Scientist: The target is a DUF3305 domain-containing protein from Pseudomonadota, possibly just one domain of it. The site is largely helical, mixing hydrophobic and charged side chains.

Target sequence: MREFPIAVVMERRRLDNLWVDEAWEAVGVVPAFAEVDPAPRQIVAETGRAQWRVGGFALELFRDEAENYFSNLSAPVPKVFVMWRREGELALPAAVSVSYGEAARWLDAGEQVDGVPMSREVADWVGEFVNAHYRPEPRRKVRRNDPLAEDRVASGGQA

Starting minibinder: GSSGEFKPLSEEEIERLAREYKEEYGEKMPKMSLEHYKELIRILNKYEIREEHPPPHIHLLIEIYFFTKGDPEKALRIFDKLLRR

Modelled complex:
């Protein structure tokens, strides 16, 4: 199992809306290899806009999710997905992932999910894993039950 | 995001590609109509994605379609949300 420790930056903005006066969003993901205190810490306090850094998370990679990582890397802006929930006065991360499939399952379950652009560090790390473990079926015309047929791995799209 | 200039497909090109996708993926997503495939392609255009071989985003939609129990409208909504910039 492979891990990449991270912290998440959550942002609160005040809204011009009579029914809802604030909105929350996950806006950043940073490496946290030397994290000693994961507790939420306010890092920005401006009129109408505040941010909290929340540590204690790690991206984890699994071989059976490799296609979902490949799909993510193939988009123009690959993402780290942050599932978050309201916890009293704050919106806090609850789970993180680079799998499109996992994020889709969270959305299907009704969770709040934001996509944060991957840094180059994270994208390189995920890309190395995908290169090692993702074996797509090539586009080919191969007869079924032909023992002499040779499989080819198709080249990946943009990642 | 990716650099370079993206050229989105025209509506005529979208129709042609949607018919190709329906023919190729129809058995895997039997409740997807031609209009659902057009919406798929419009989402890809909106987020500046051009599918290549293997087509990772169509494979993602197939997975979403499966776990939403074959609900094309819900699958497309989740798909759109995931690809949002």
């Amino acid at each position: 199992m492979r891990e990449f420790p991270i912290a998440v930056v959550m942002e609160r903005r005040r809204l011009d809306n009579l029914w809802v006066d604030e909105a929350w969003e996950a806006v950043g993901v940073v490496p946290a290899f030397a994290e000693v205190d994961p507790a939420p810490r306010q890092i920005v306090a401006e009129t109408g806009r505040a941010q909290w850094r929340v540590g204690g998370f790690a991206l984890e990679l699994f071989r059976d999710e490799a296609e979902n990582y490949f799909s993510n890397l193939s988009a123009p802006v690959p993402k780290v997905f942050v599932m978050w929930r309201r916890e009293g006065e704050l919106a806090l991360p609850a789970a993180v992932s680079v799998s499109y499939g996992e994020a889709a399952r969270w959305l299907d379950a009704g969770e709040q999910v934001d996509g944060v652009p991957m840094s180059r560090e994270v994208a390189d790390w995920v890309g190395e894993f995908v290169n090692a473990h993702y074996r797509p079926e090539p586009r080919r015309k191969v007869r079924r039950n032909d023992p002499l047929a040779e499989d080819r791995v198709a080249s990946g799209g943009q990642a | 995001g990716s650099s370079g200039e993206f050229k989105p497909l025209s509506e005529e090109e979208i129709e042609r590609l949607a018919r190709e996708y329906k023919e190729e993926y129809g058995e895997k997503m039997p409740k997807m109509s031609l209009e659902h495939y057009k919406e798929l392609i419009r989402i890809l255009n909106k987020y500046e994605i051009r599918e290549e071989h293997p087509p990772p985003h169509i494979h993602l939609l197939i997975e979403i379609y499966f776990f939403t129990k074959g609900d094309p409208e819900k699958a497309l909504r989740i798909f759109d949300k995931l690809l949002r910039r």

Colleague: The binder meets that site mainly through helices 3 and 4. Nothing here rests on binding measurements; every structure and effect is a prediction.

Scientist: What happens with Y to R at binder position 47 and L to F at 82?

Colleague: That is expected to reduce affinity sharply. Y47 only grazes target P76, but L82 in helix 4 nestles among target F81, Y100, A103, A104 and L107. Phenylalanine might crowd that patch, though the variant has no reliable pose to inspect.

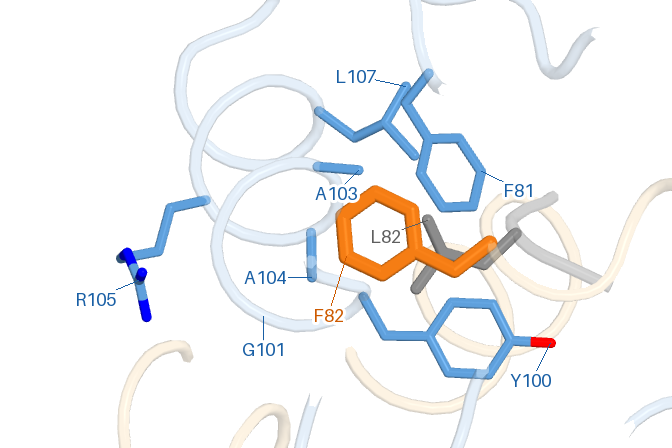
L82F laid onto the earlier pose, with the old side chain gray, the new orange, and target residues including F81, Y100 and L107 blue. Each close-up shows one of several predicted models, with close polar atoms joined by dashes; the text follows the consensus of the predictions, so the two can differ.

Scientist: And P to E at 56 with K to E at 74?

Colleague: Expected affinity is greatly reduced, and the binder's placement becomes uncertain. P56 rested against target F70 and S71, while K74 formed a salt bridge with target D108, which glutamate would probably repel.

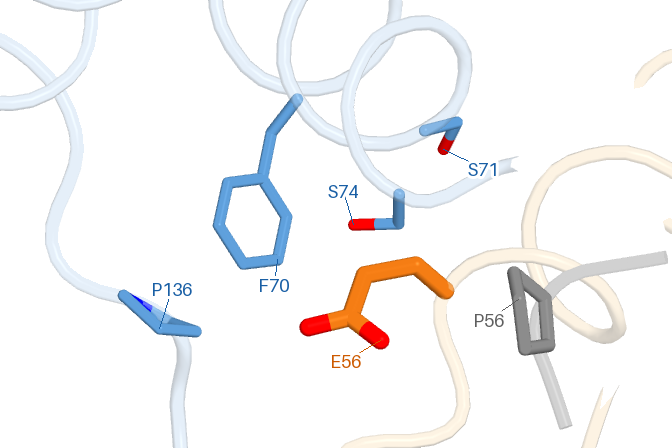
P56E beside target F70, S71 and S74.

Scientist: What about K to P at 74 alone?

Colleague: It is expected to reduce affinity. The bridge to target D108 disappears and the binder shifts. Proline has no charge and may also distort helix 4.

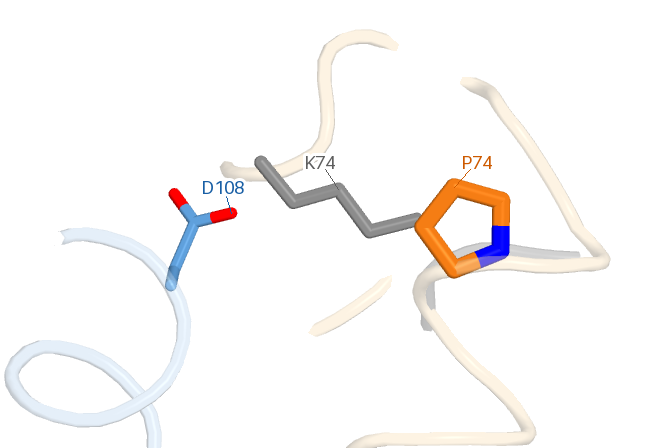
K74P with target D108.

Scientist: L to I at 60 with I to Q at 64?

Colleague: A large reduction in affinity is expected, with no dependable pose. These helix 3 positions touched target Y100 and A104, respectively. Altered branching or a polar amide could spoil that nonpolar fit.

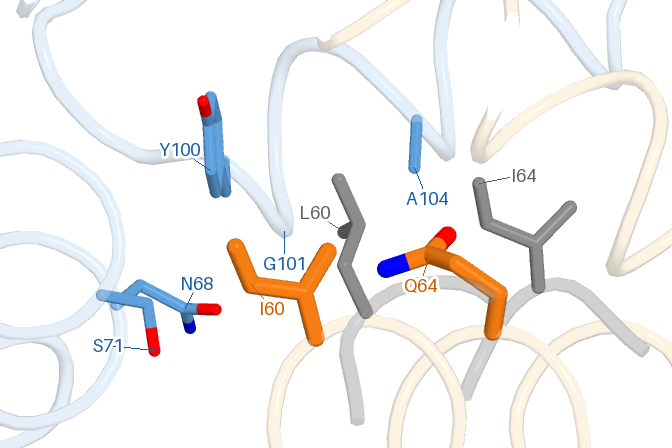
L60I and I64Q near target Y100, G101 and A104.

Scientist: How about P to H at 56 and E to R at 63?

Colleague: Together they are expected to reduce affinity severely. In a shifted pose, H56 keeps target F70 but loses S71. R63 still hydrogen-bonds to target N68, but its salt bridge goes to target E67 instead of R105, which may now repel it.

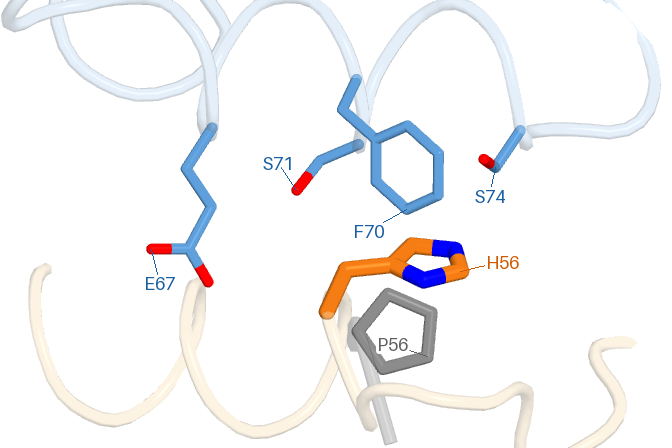
P56H near target E67, F70 and S71, with the old binder laid onto the new pose.

Scientist: E to M at 63 with F to W at 67?

Colleague: This pair is expected to reduce affinity. Uncharged methionine loses the bridge to target R105 and merely brushes N68. The binder moves, and the bulkier tryptophan meets target G101 instead of A104, R105 and D108.

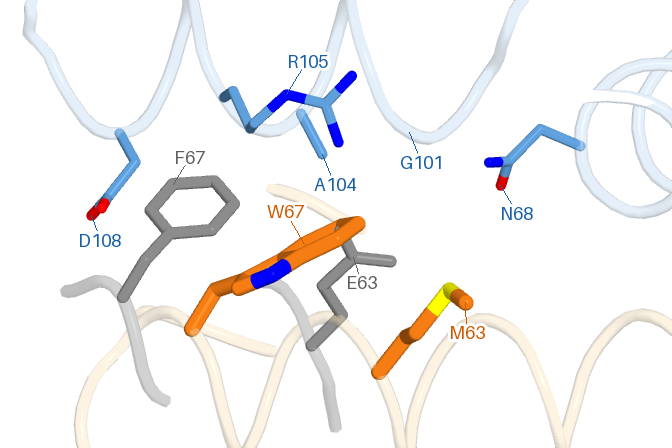
E63M and F67W with target N68, G101 and R105.

Scientist: And I to T at 78 with L to M at 82?

Colleague: Reduced affinity is expected. M82 keeps leucine's partners, but the smaller, polar T78 retains only target A104, losing L107 and D108. Thinner packing may be responsible, although the pose and other helix 4 contacts also change.

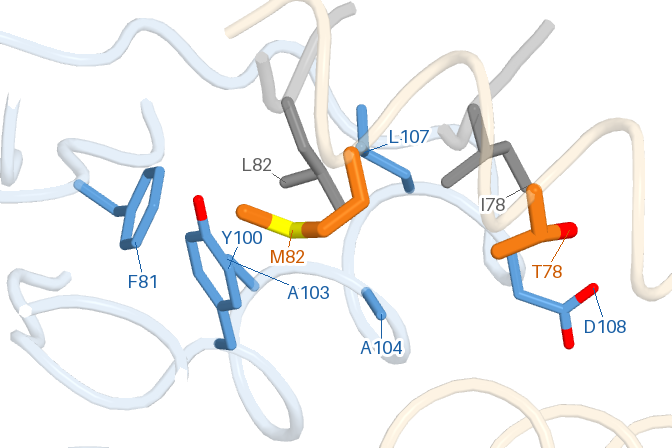
I78T and L82M among target F81, Y100, A104 and L107.

Scientist: What does P to A at 56 do?

Colleague: It is expected to enhance affinity, and this variant becomes the parent, the design carried forward. Alanine loses a backbone hydrogen bond to target S71 but touches E67 as well as F70 and S71, while binder P54 gains target Y134. A small nonpolar group may seat helix 3 more comfortably.

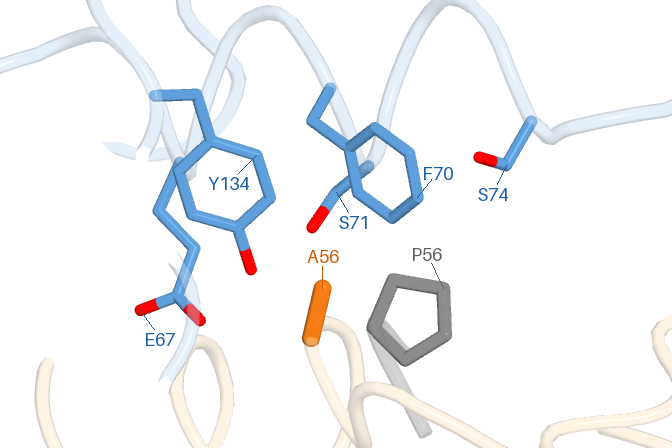
P56A with target E67, F70, S71 and Y134.

Scientist: From that parent, P to R at 54?

Colleague: The substitution is expected to reduce affinity. This loop proline lay against target F70, Y134 and P136, whereas arginine finds no lasting partner and the binder shifts. A compact ring seems better suited to those nonpolar neighbours.

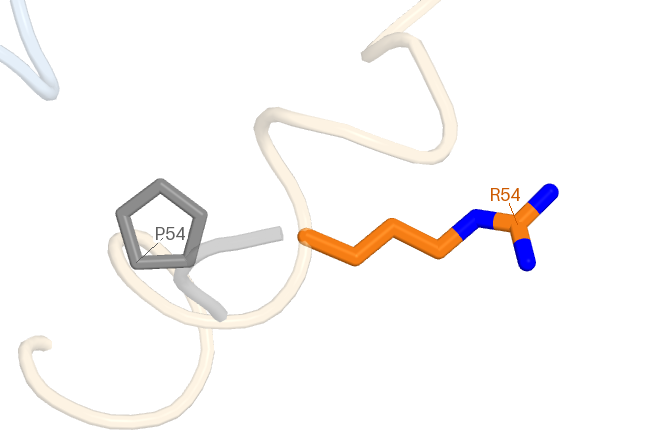
P54R, with the old binder laid onto the new pose.

Scientist: A to D at 56 with L to M at 60?

Colleague: Affinity is expected to be much reduced. M60 still touches target Y100. D56 gains a hydrogen bond to target S74 but leaves E67, perhaps through charge repulsion. The pose shifts, and binder H57 loses its bond to target S71.

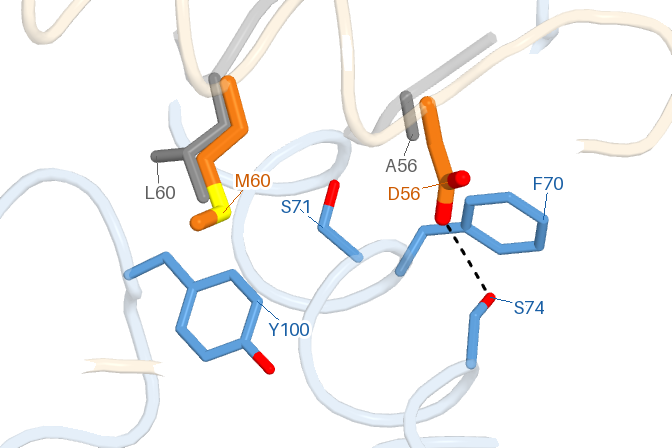
A56D and L60M near target F70, S74 and Y100, with the old binder laid onto the new pose.

Scientist: What about E to L at 63 and I to A at 78?

Colleague: They are expected to reduce affinity steeply, and no trustworthy pose emerges. Leucine cannot reproduce glutamate's bonds to target N68 and R105, and alanine is probably too short to cover target A104, L107 and D108.

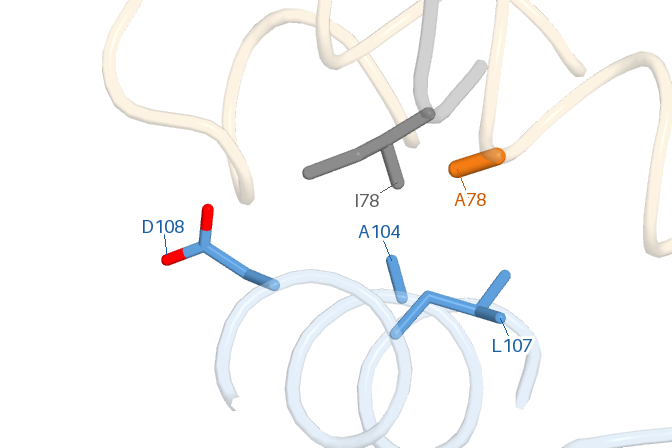
I78A with target A104, L107 and D108.

Scientist: H to F at 57 with F to L at 67?

Colleague: This variant is expected to enhance affinity and becomes the parent. F57 gives up a hydrogen bond to the target S71 backbone and lies against S71 and S74. L67 keeps target A104, R105 and D108. As the pose adjusts, binder K74 gains a bond to the target D108 backbone. Either substitution could be responsible.

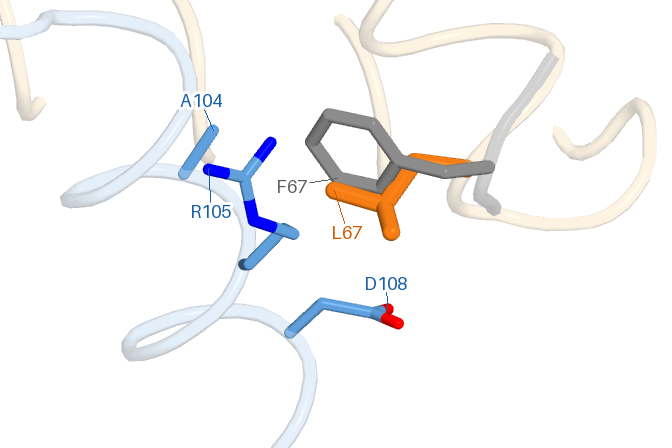
F67L near target A104, R105 and D108, with the old binder laid onto the new pose.

Scientist: And R to P at 50 with K to R at 81?

Colleague: Enhanced affinity is expected, so both enter the parent. R81 still touches target L107 and adds a hydrogen bond to the target V113 backbone. Arginine's reach plausibly helps, but the pose shifts, and loop position 50 could contribute despite having no stable contact before or after.

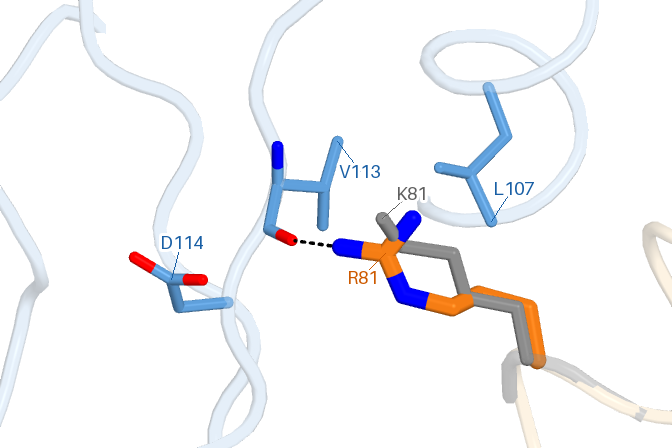
K81R with target L107, V113 and D114.

Scientist: A to S at 56 with L to K at 60?

Colleague: These are expected to reduce affinity. Serine loses alanine's contacts with target E67 and F70. K60 keeps target Y100 and bonds to N68, yet binder H59 loses target E67, and binder E63 its bridge to target R105. Added polarity may unsettle that network.

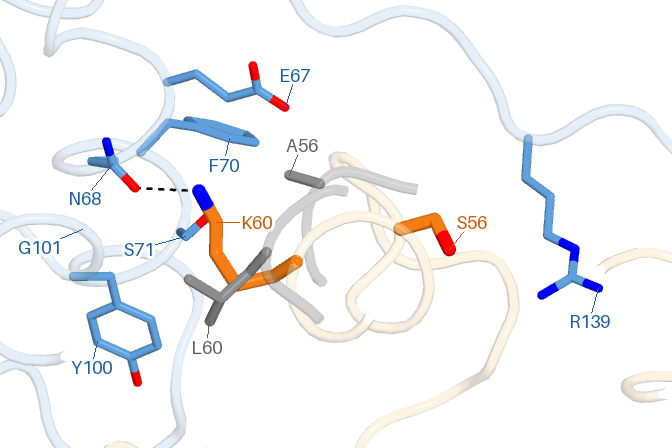
A56S and L60K among target E67, N68, F70 and Y100.

Scientist: How about E to V at 24 and A to K at 56?

Colleague: Expected affinity is reduced. Position 24, in helix 1, makes no lasting contact either way. K56 lies along target F70, S71 and S74, and its length may displace helix 3, since the same links to target E67 and R105 vanish.

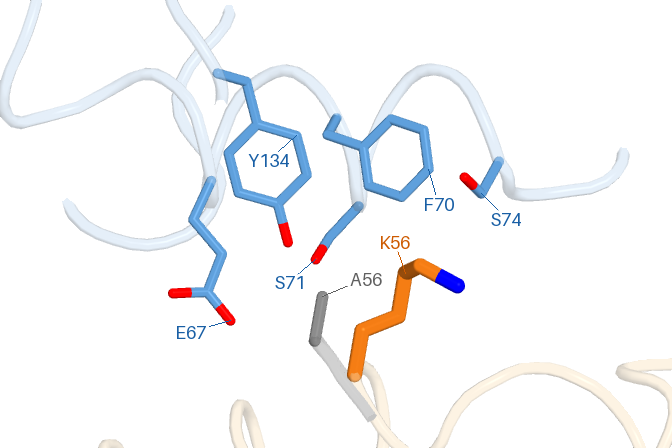
A56K with target E67, F70, S71 and S74.

Scientist: H to K at 59 with R to I at 81?

Colleague: The combination is expected to reduce affinity. K59 replaces a hydrogen bond to target E67 with a salt bridge. I81 keeps target L107, but its side chain cannot bond to the V113 backbone, a possible source of the loss.

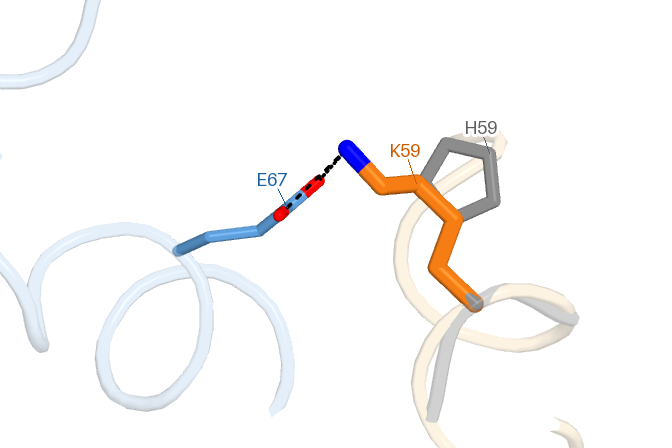
H59K beside target E67, with the old binder laid onto the new pose.

Scientist: And P to M at 50 with I to L at 64?

Colleague: Predicted affinity is essentially unchanged, so the parent stays. M50 gains target V142 and the binder's N-terminal stretch meets target R144, while L64 only skims target A104. Those gains and losses may cancel.

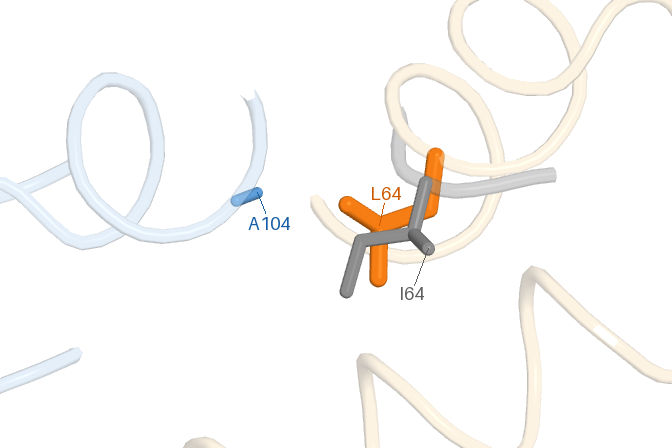
I64L beside target A104.

Scientist: Which design comes out best?

Colleague: The one with P at 50, A at 56, F at 57, L at 67 and R at 81. Together these substitutions are expected to enhance affinity greatly over the start, and the interface is confidently modelled.

Final sequence: GSSGEFKPLSEEEIERLAREYKEEYGEKMPKMSLEHYKELIRILNKYEIPEEHPPAFIHLLIEIYFLTKGDPEKALRIFDRLLRR

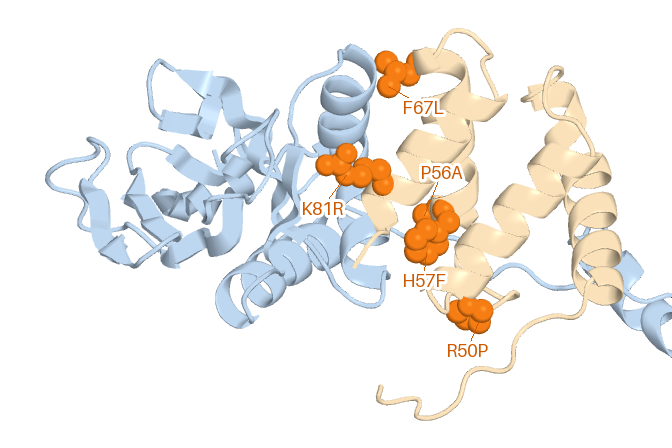
The final complex, with the target pale blue, the binder pale orange and side chains that differ from the start as orange spheres.

Scientist: So what does this target want from a binder?

Colleague: The predictions favor aliphatic side chains over the target patch around Y100, A104 and L107, supplied by binder L60, I64, L67, I78 and L82. Near target F70 and S74, they favor proline at 54, a small nonpolar alanine at 56 and, alongside L67, phenylalanine at 57.

Around that packing they favor matched polar partners: binder H59 with target E67, binder E63 with target N68 and R105, binder K74 with target D108, and binder R81 with the target V113 backbone.

They disfavor arginine at 54 and proline at 74. More tentatively, because these substitutions come in pairs, they argue against polar or charged residues at 56, losing the acid at 63, shrinking 78, and bulkier rings at 67 or 82.